# Substitutions in a nanobody designed against a DUF6455 domain-containing protein

The starting design is a 124-residue nanobody (VHH) modelled against a DUF6455 domain-containing protein, of which the sequence here may be one domain. All structures and binding effects are computed from modelled interfaces, and none is measured.

Target: MMQTLGDMREHFLRVVKMSGACGVNLSAALDEGQIDAPEYADMVTRCRGCAQVGKCDKLLATRPVLPEAPAYCENRDEFAQLRDVQAV

Starting design: QVQLQESGGGLEQAGDSLRLSCAASGLTFSLISLGWFRQAPGKEREFVAYIRKYGGTTYYTNSVKGRFTISRDNAKNTVYLQMNSLKPEDTAVYYCARAISEKYVDEEEKYNYWGQGTQVTVSS

Folding the sequences together gives this model.
Amino acid sequence: MMQTLGDMREHFLRVVKMSGACGVNLSAALDEGQIDAPEYADMVTRCRGCAQVGKCDKLLATRPVLPEAPAYCENRDEFAQLRDVQAV
Amino acid sequence: QVQLQESGGGLEQAGDSLRLSCAASGLTFSLISLGWFRQAPGKEREFVAYIRKYGGTTYYTNSVKGRFTISRDNAKNTVYLQMNSLKPEDTAVYYCARAISEKYVDEEEKYNYWGQGTQVTVSS
């Protein structure tokens, strides 16, 4: 039977770790109105649908800083936009 | 990185309509929130309208509410400002800008990329 979505807590942590590795502060993004709570929830939901959890976990275990999210990351564009907003 | 190009400005008579366009490039367009500002000669640049990223809620300054409509076409990477019932006080250079916050969107400092501007002139 195909799993529809991965564990919510695990993927929440992956979103936080990947965003941080990409230079994005999600807590600041919420506080400063760069995203809202539904948009944040959508990021977690996209991550829960990821088929590349093993690659993501290995990458984050070995590379705490990345120039950009990997191509397989469902939130890659969102992280790039937030990084651009926060770099100013 | 993000580039914004306004177009559609011109000379109109009071009561006429005009549509401005803002073409955006450099990032995923559906993730970009945009605003229109205008600056009349000798005045500070003022907020006109804003459209949020994705499916875009909108916000307008009071003086244009009911006359101006901001919209977006994500397939064309373009935001529009439809200006109806133009008045001489609408005369200004109109600027498109990318919002860096979805709060206080009527504040100029909440925007970081600005277009070159397009002149709108309304004669009586």

Numbering runs sequentially along each chain, without an antibody scheme. The nanobody sits on a largely acidic surface. Its CDR1 lies against target D77, E78, Q81 and D84, while CDR2 reaches Q34, D36 and E39. CDR3 follows the target backbone from D31 to G33 and also meets D84, V85 and V88. Each variant is made from the running best and compared with it.

## Variant 1: K53→S + Y54→R

In the binder's CDR2, K53 forms a salt bridge with target E39 and a hydrogen bond to the Q34 backbone, while Y54 packs against E39. The pair of substitutions is predicted to weaken binding.

S53 holds no steady contact. R54 pairs with E39 and D42 but approaches the target's positive R46, so moving the charge along the loop may trade a well-placed salt bridge for a mixed environment.

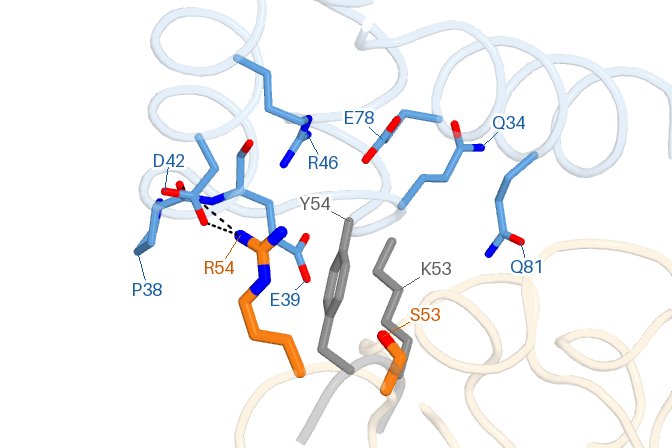
K53→S + Y54→R near target Q34, E39, D42 and R46, with old side chains gray, new ones orange and target residues blue. Each close-up shows one of several predicted models, with close polar atoms joined by dashes; some don't hold up in repeat predictions, and the text doesn't count them.

## Variant 2: L31→Y

Binder L31, in CDR1, rests against target D77, E78 and Q81, and its backbone hydrogen-bonds to Q81. With tyrosine here, the design is much less likely to bind, by the model.

No reliable pose emerges. The ring may be too bulky to lie against this helix.

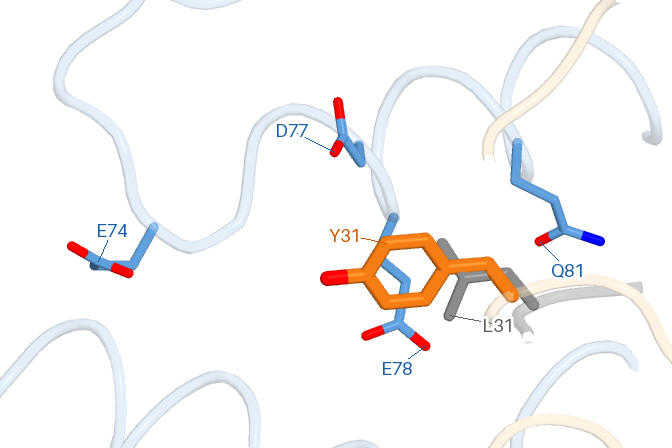
L31→Y beside target D77, E78 and Q81.

## Variant 3: I100→S

Binder I100, in CDR3, makes a hydrophobic contact with target V85. Predicted binding is sharply reduced with serine.

The model cannot place this variant with confidence. A small polar side chain probably leaves the valine uncovered.

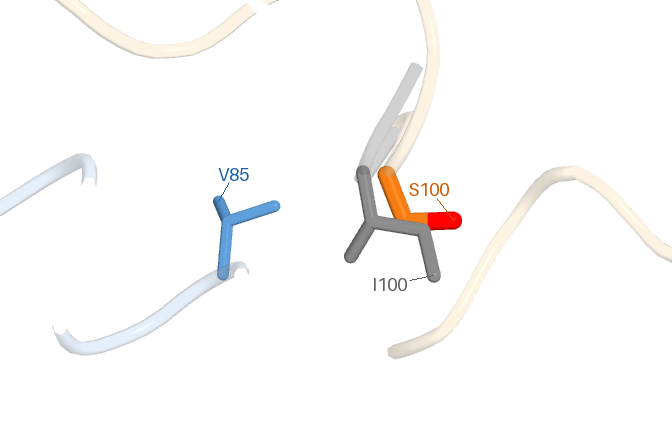
I100→S beside target V85.

## Variant 4: I100→Y

The same isoleucine against target V85 now becomes a large aromatic residue. This variant is expected to be a far weaker binder.

Again the pose is uncertain. Together with the serine result, this suggests a need for a medium-sized aliphatic side chain.

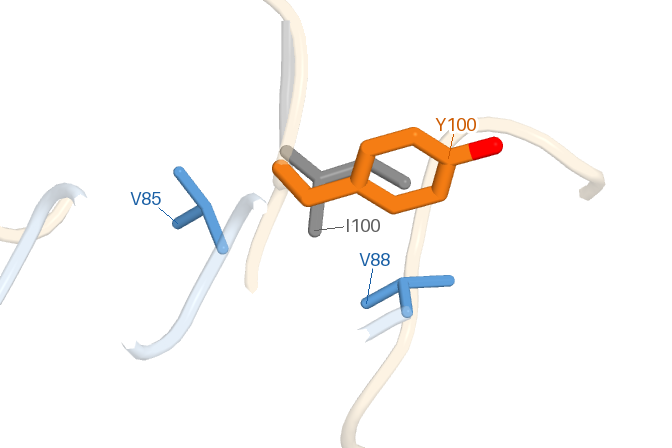
I100→Y beside target V85 and V88.

## Variant 5: S101→T + N112→F

In CDR3, binder S101 hydrogen-bonds to the backbone of target E32, and N112 lies against V88. The modelled interaction gets stronger, and this variant becomes the running best.

T101 bonds to the backbones of both E32 and G33, and F112 spreads across D84, V85 and V88. Binder I100 shifts from V85 to V88, and R98 gains a bond to the Q81 backbone. Covering the valines with a ring plausibly helps, though the two substitutions are not separated.

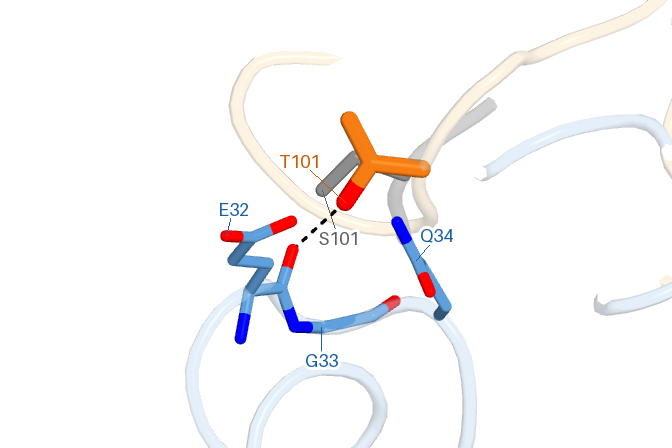
S101→T beside target E32, G33 and Q34.

## Variant 6: Y113→R

Binder Y113, at the end of CDR3, packs on target D84 and hydrogen-bonds to it. With arginine, predicted binding is essentially unchanged, so tyrosine stays.

R113 forms a salt bridge with D84, apparently an even exchange for the tyrosine's contacts.

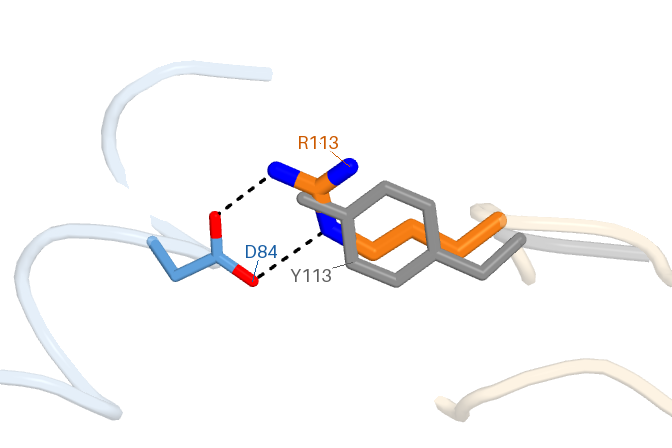
Y113→R beside target D84.

## Variant 7: T101→V + F112→S

Binder T101 bonds to the target backbone at E32 and G33, while F112 covers D84, V85 and V88. These substitutions are predicted to weaken binding greatly.

V101 only grazes the backbone, and S112 hardly reaches V88. Valine resembles threonine in shape but has no hydroxyl, and serine cannot cover what the ring did. Either loss could matter.

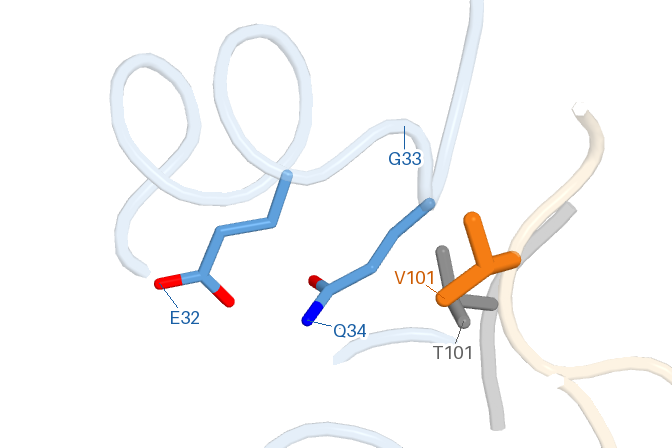
T101→V beside target E32, G33 and Q34.

## Variant 8: R98→L + Y113→E

Binder R98, in CDR3, forms a salt bridge with target D84 and bonds to the Q81 backbone. Y113 also engages D84. The modelled interaction gets much weaker.

There is no dependable pose to inspect. Removing a positive partner of D84 while adding a negative neighbor probably makes the charges unfavorable.

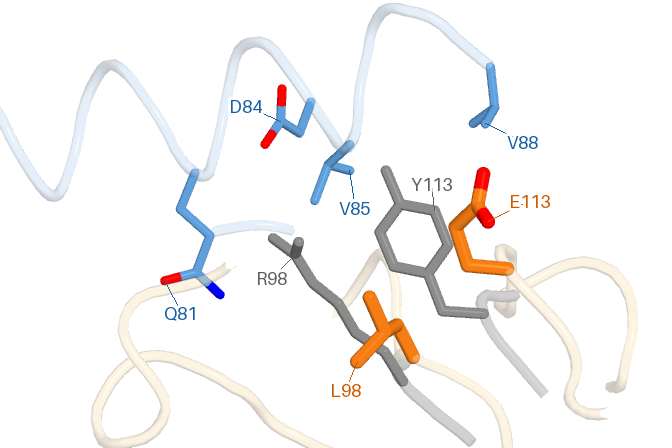
R98→L + Y113→E near target Q81, D84, V85 and V88.

## Variant 9: T101→S + E102→Y

Binder T101 bonds to the E32 and G33 backbones. Next to it, E102 packs on target G33 and shares a backbone-to-backbone hydrogen bond with it. Predicted binding is improved, and both substitutions are carried forward.

S101 keeps both bonds. Y102 preserves the G33 contacts and also lies against D36, although binder T28 and Y113 each lose a hydrogen bond. The gain may come from added packing and one less negative charge near an acidic loop.

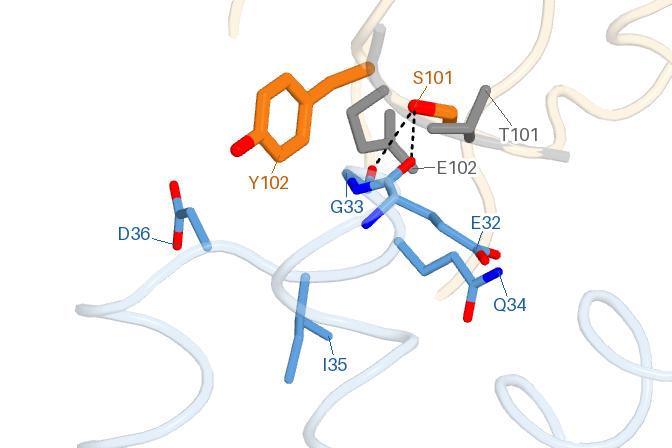
T101→S + E102→Y along target E32 to D36.

## Variant 10: R52→E + F112→E

Binder R52, in CDR2, forms salt bridges with target D36 and E39, and F112 covers D84 and the two valines. With two glutamates, the design is far less likely to bind, by the model.

E52 finds no lasting partner, and E112 sits close to the like-charged D84. Repulsion probably compounds the lost salt bridges and packing.

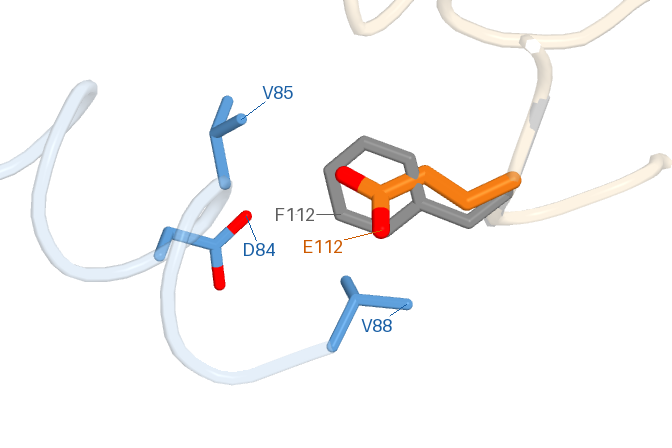
F112→E beside target D84, V85 and V88.

## Variant 11: R52→L

Here the arginine bridging target D36 and E39 is replaced alone, by a neutral residue. This is predicted to weaken binding severely.

L52 makes no steady contact, and binder Y54 loses its packing on E39. Since no negative charge is added, the result suggests that the arginine's salt bridges are themselves an anchor.

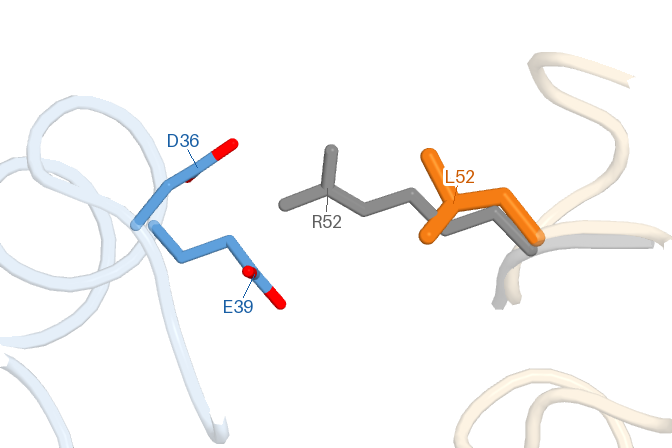
R52→L beside target D36 and E39.

## Variant 12: Y54→H + Y102→I

Binder Y54 rests on target E39, while Y102 packs on G33 and D36 and bonds to the G33 backbone. A much weaker binder is expected from this pair.

H54 has no consistent contact, whereas I102 keeps the tyrosine's partners. The lost E39 packing is a possible cause, but these contacts do not fully explain so large a drop.

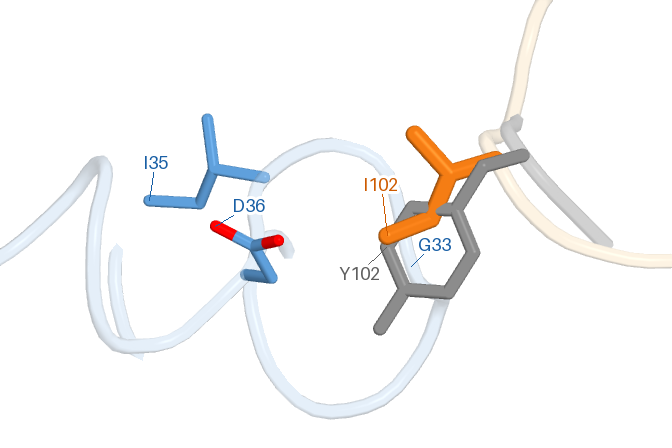
Y102→I beside target G33, I35 and D36.

## Variant 13: R98→N + S101→Q

Binder R98 holds target Q81 and D84, and S101 bonds to the E32 and G33 backbones. Predicted binding is greatly reduced.

The model settles on no convincing pose. Asparagine lacks arginine's reach and charge, and glutamine may be too long for a site so close to the target backbone.

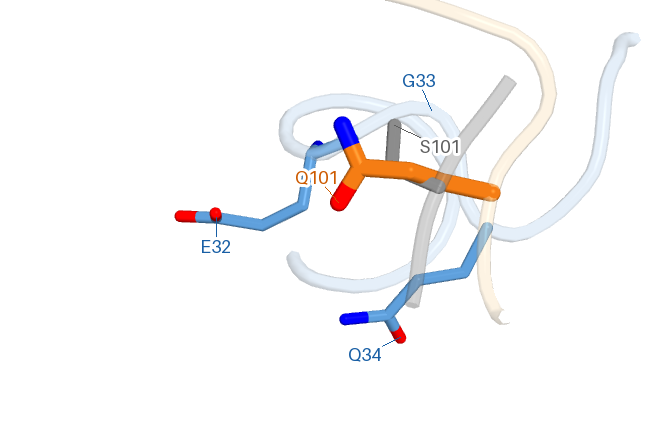
S101→Q beside target E32, G33 and Q34.

## Variant 14: K53→H + A99→I

Binder K53 engages target E39 and the Q34 backbone, while A99 in CDR3 just brushes V85. The modelled interaction becomes far weaker.

H53 makes only a hydrogen bond to E39, and I99 has no steady contact. Binder R98 also loses its salt bridge with D84. Histidine is mostly uncharged, and the bulkier residue at 99 may disturb CDR3, so both could contribute.

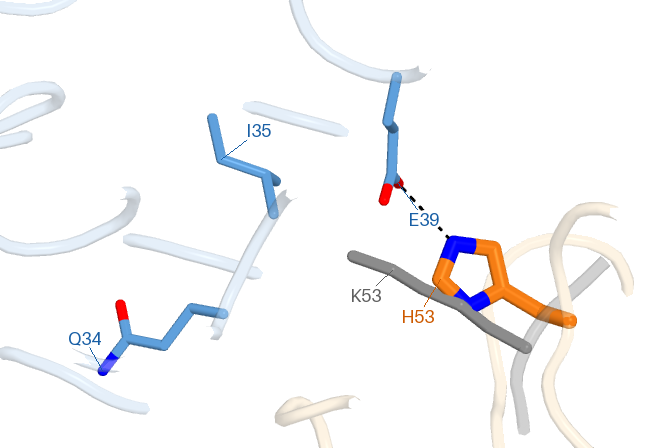
K53→H beside target Q34, I35 and E39.

## Variant 15: L31→M + Y54→K

Binder L31 packs on target D77, E78 and Q81, and Y54 on E39. By the model, this variant is much less likely to bind.

M31 retains D77 and Q81 but not E78. K54 gives up the E39 packing and approaches target R46, as arginine did earlier. Position 54 may therefore be a poor place for positive charge, although it is never changed alone.

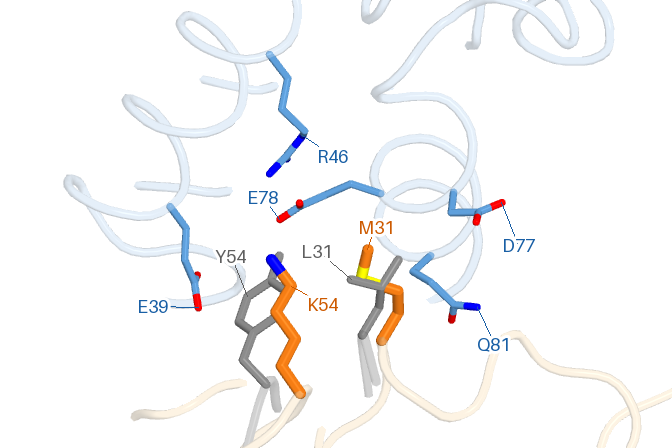
L31→M + Y54→K near target E39, R46, D77, E78 and Q81.

## Variant 16: K53→R

Binder K53 pairs with target E39 and bonds to the Q34 backbone. Arginine is predicted to strengthen binding, and it enters the running best.

R53 gives up the Q34 bond but forms salt bridges with both E39 and E78. Its broad charged group seems well suited to spanning acids on two target helices.

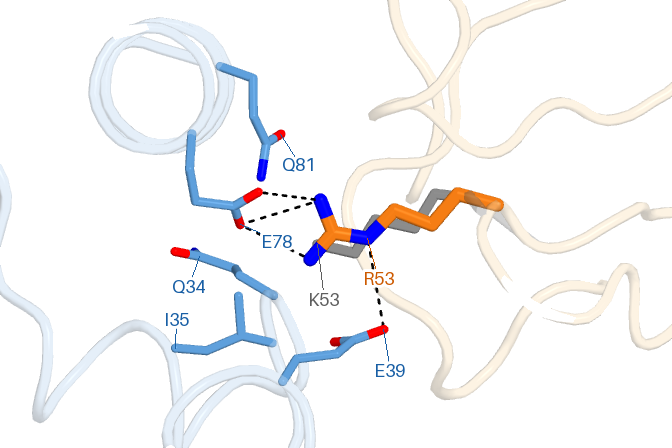
K53→R near target Q34, E39 and E78.

## Variant 17: R98→Q

Binder R98 bonds to the side chain and backbone of target Q81 and forms a salt bridge with D84. With glutamine, predicted binding is reduced.

Q98 scarcely reaches Q81, and binder R53 loses its link to E78. This single substitution suggests that polarity cannot stand in for arginine's length and charge.

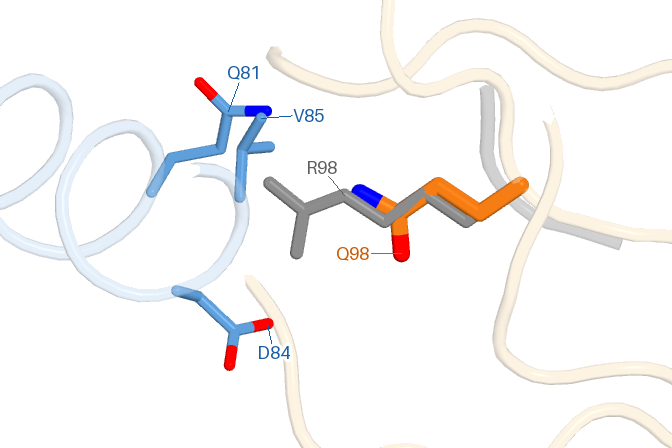
R98→Q beside target Q81, D84 and V85.

## Variant 18: Y54→R + S101→W

Binder Y54 lies against target E39, and S101 bonds to the E32 and G33 backbones. The variant is expected to be a much weaker binder.

No pose is trustworthy. Tryptophan probably cannot fit where the small hydroxyl sits, and arginine may again meet target R46.

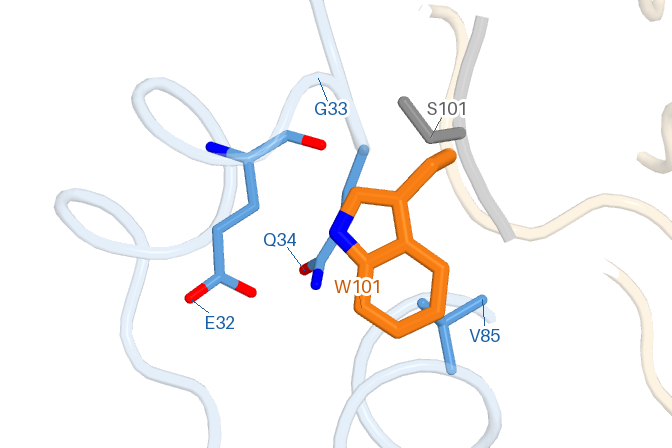
S101→W near target E32, G33 and Q34, with the variant superimposed on the earlier design's pose.

## Variant 19: S101→T + Y102→F

Binder S101 bonds to the E32 and G33 backbones, and Y102 lies against target G33 and D36. Predicted binding stays about level, and the running best is kept.

T101 makes the same bonds, while F102 keeps the tyrosine's contacts and adds I35. Serine and threonine appear interchangeable, and the tyrosine hydroxyl seems dispensable.

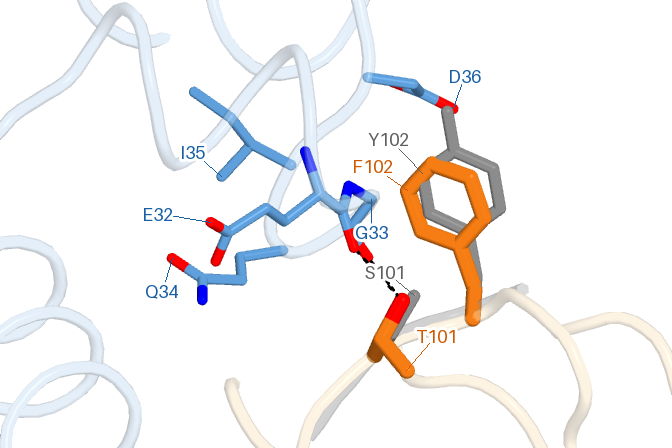
S101→T + Y102→F along target E32 to D36.

## The final design

The best design overall is variant 16, which differs from the start by K53→R + E102→Y + N112→F. Its interface is modelled with confidence, and it is expected to be a far stronger binder than the starting design.

Final design: QVQLQESGGGLEQAGDSLRLSCAASGLTFSLISLGWFRQAPGKEREFVAYIRRYGGTTYYTNSVKGRFTISRDNAKNTVYLQMNSLKPEDTAVYYCARAISYKYVDEEEKYFYWGQGTQVTVSS

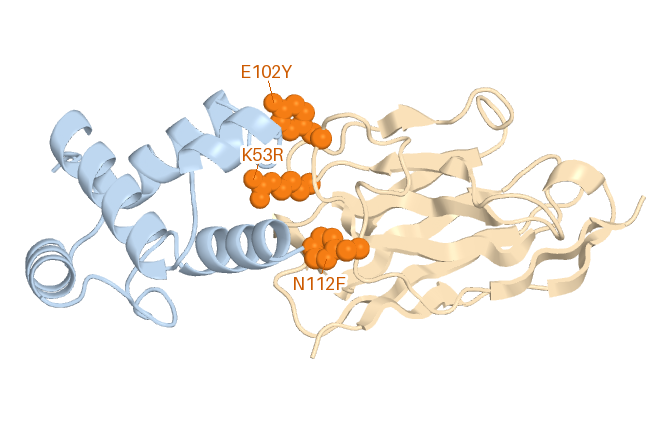
The final complex, with the target pale blue, the binder pale orange and side chains that differ from the start as orange spheres.

## What this target wants from a binder

The predictions favor arginine at three binder positions: 52 against target D36 and E39, 53 between E39 and E78, and 98 against Q81 and D84. Each is supported by a single substitution. Placement matters, since arginine at 113 brings no gain and positive residues at 54 can approach target R46.

They also favor hydrophobic cover for target V85 and V88, with isoleucine at 100 and phenylalanine at 112. Along the target's E32 to D36 stretch, they prefer serine or threonine at 101 and an aromatic ring at 102. Leucine at 31 and tyrosine at 54 are best kept. The evidence for 54, 101, 102 and 112 comes only from paired substitutions.

The predictions argue against acidic residues facing D36, E39 or D84, against removing the arginines, and against bulky side chains at 31, 100 or 101. They also disfavor small polar residues facing the target's valines.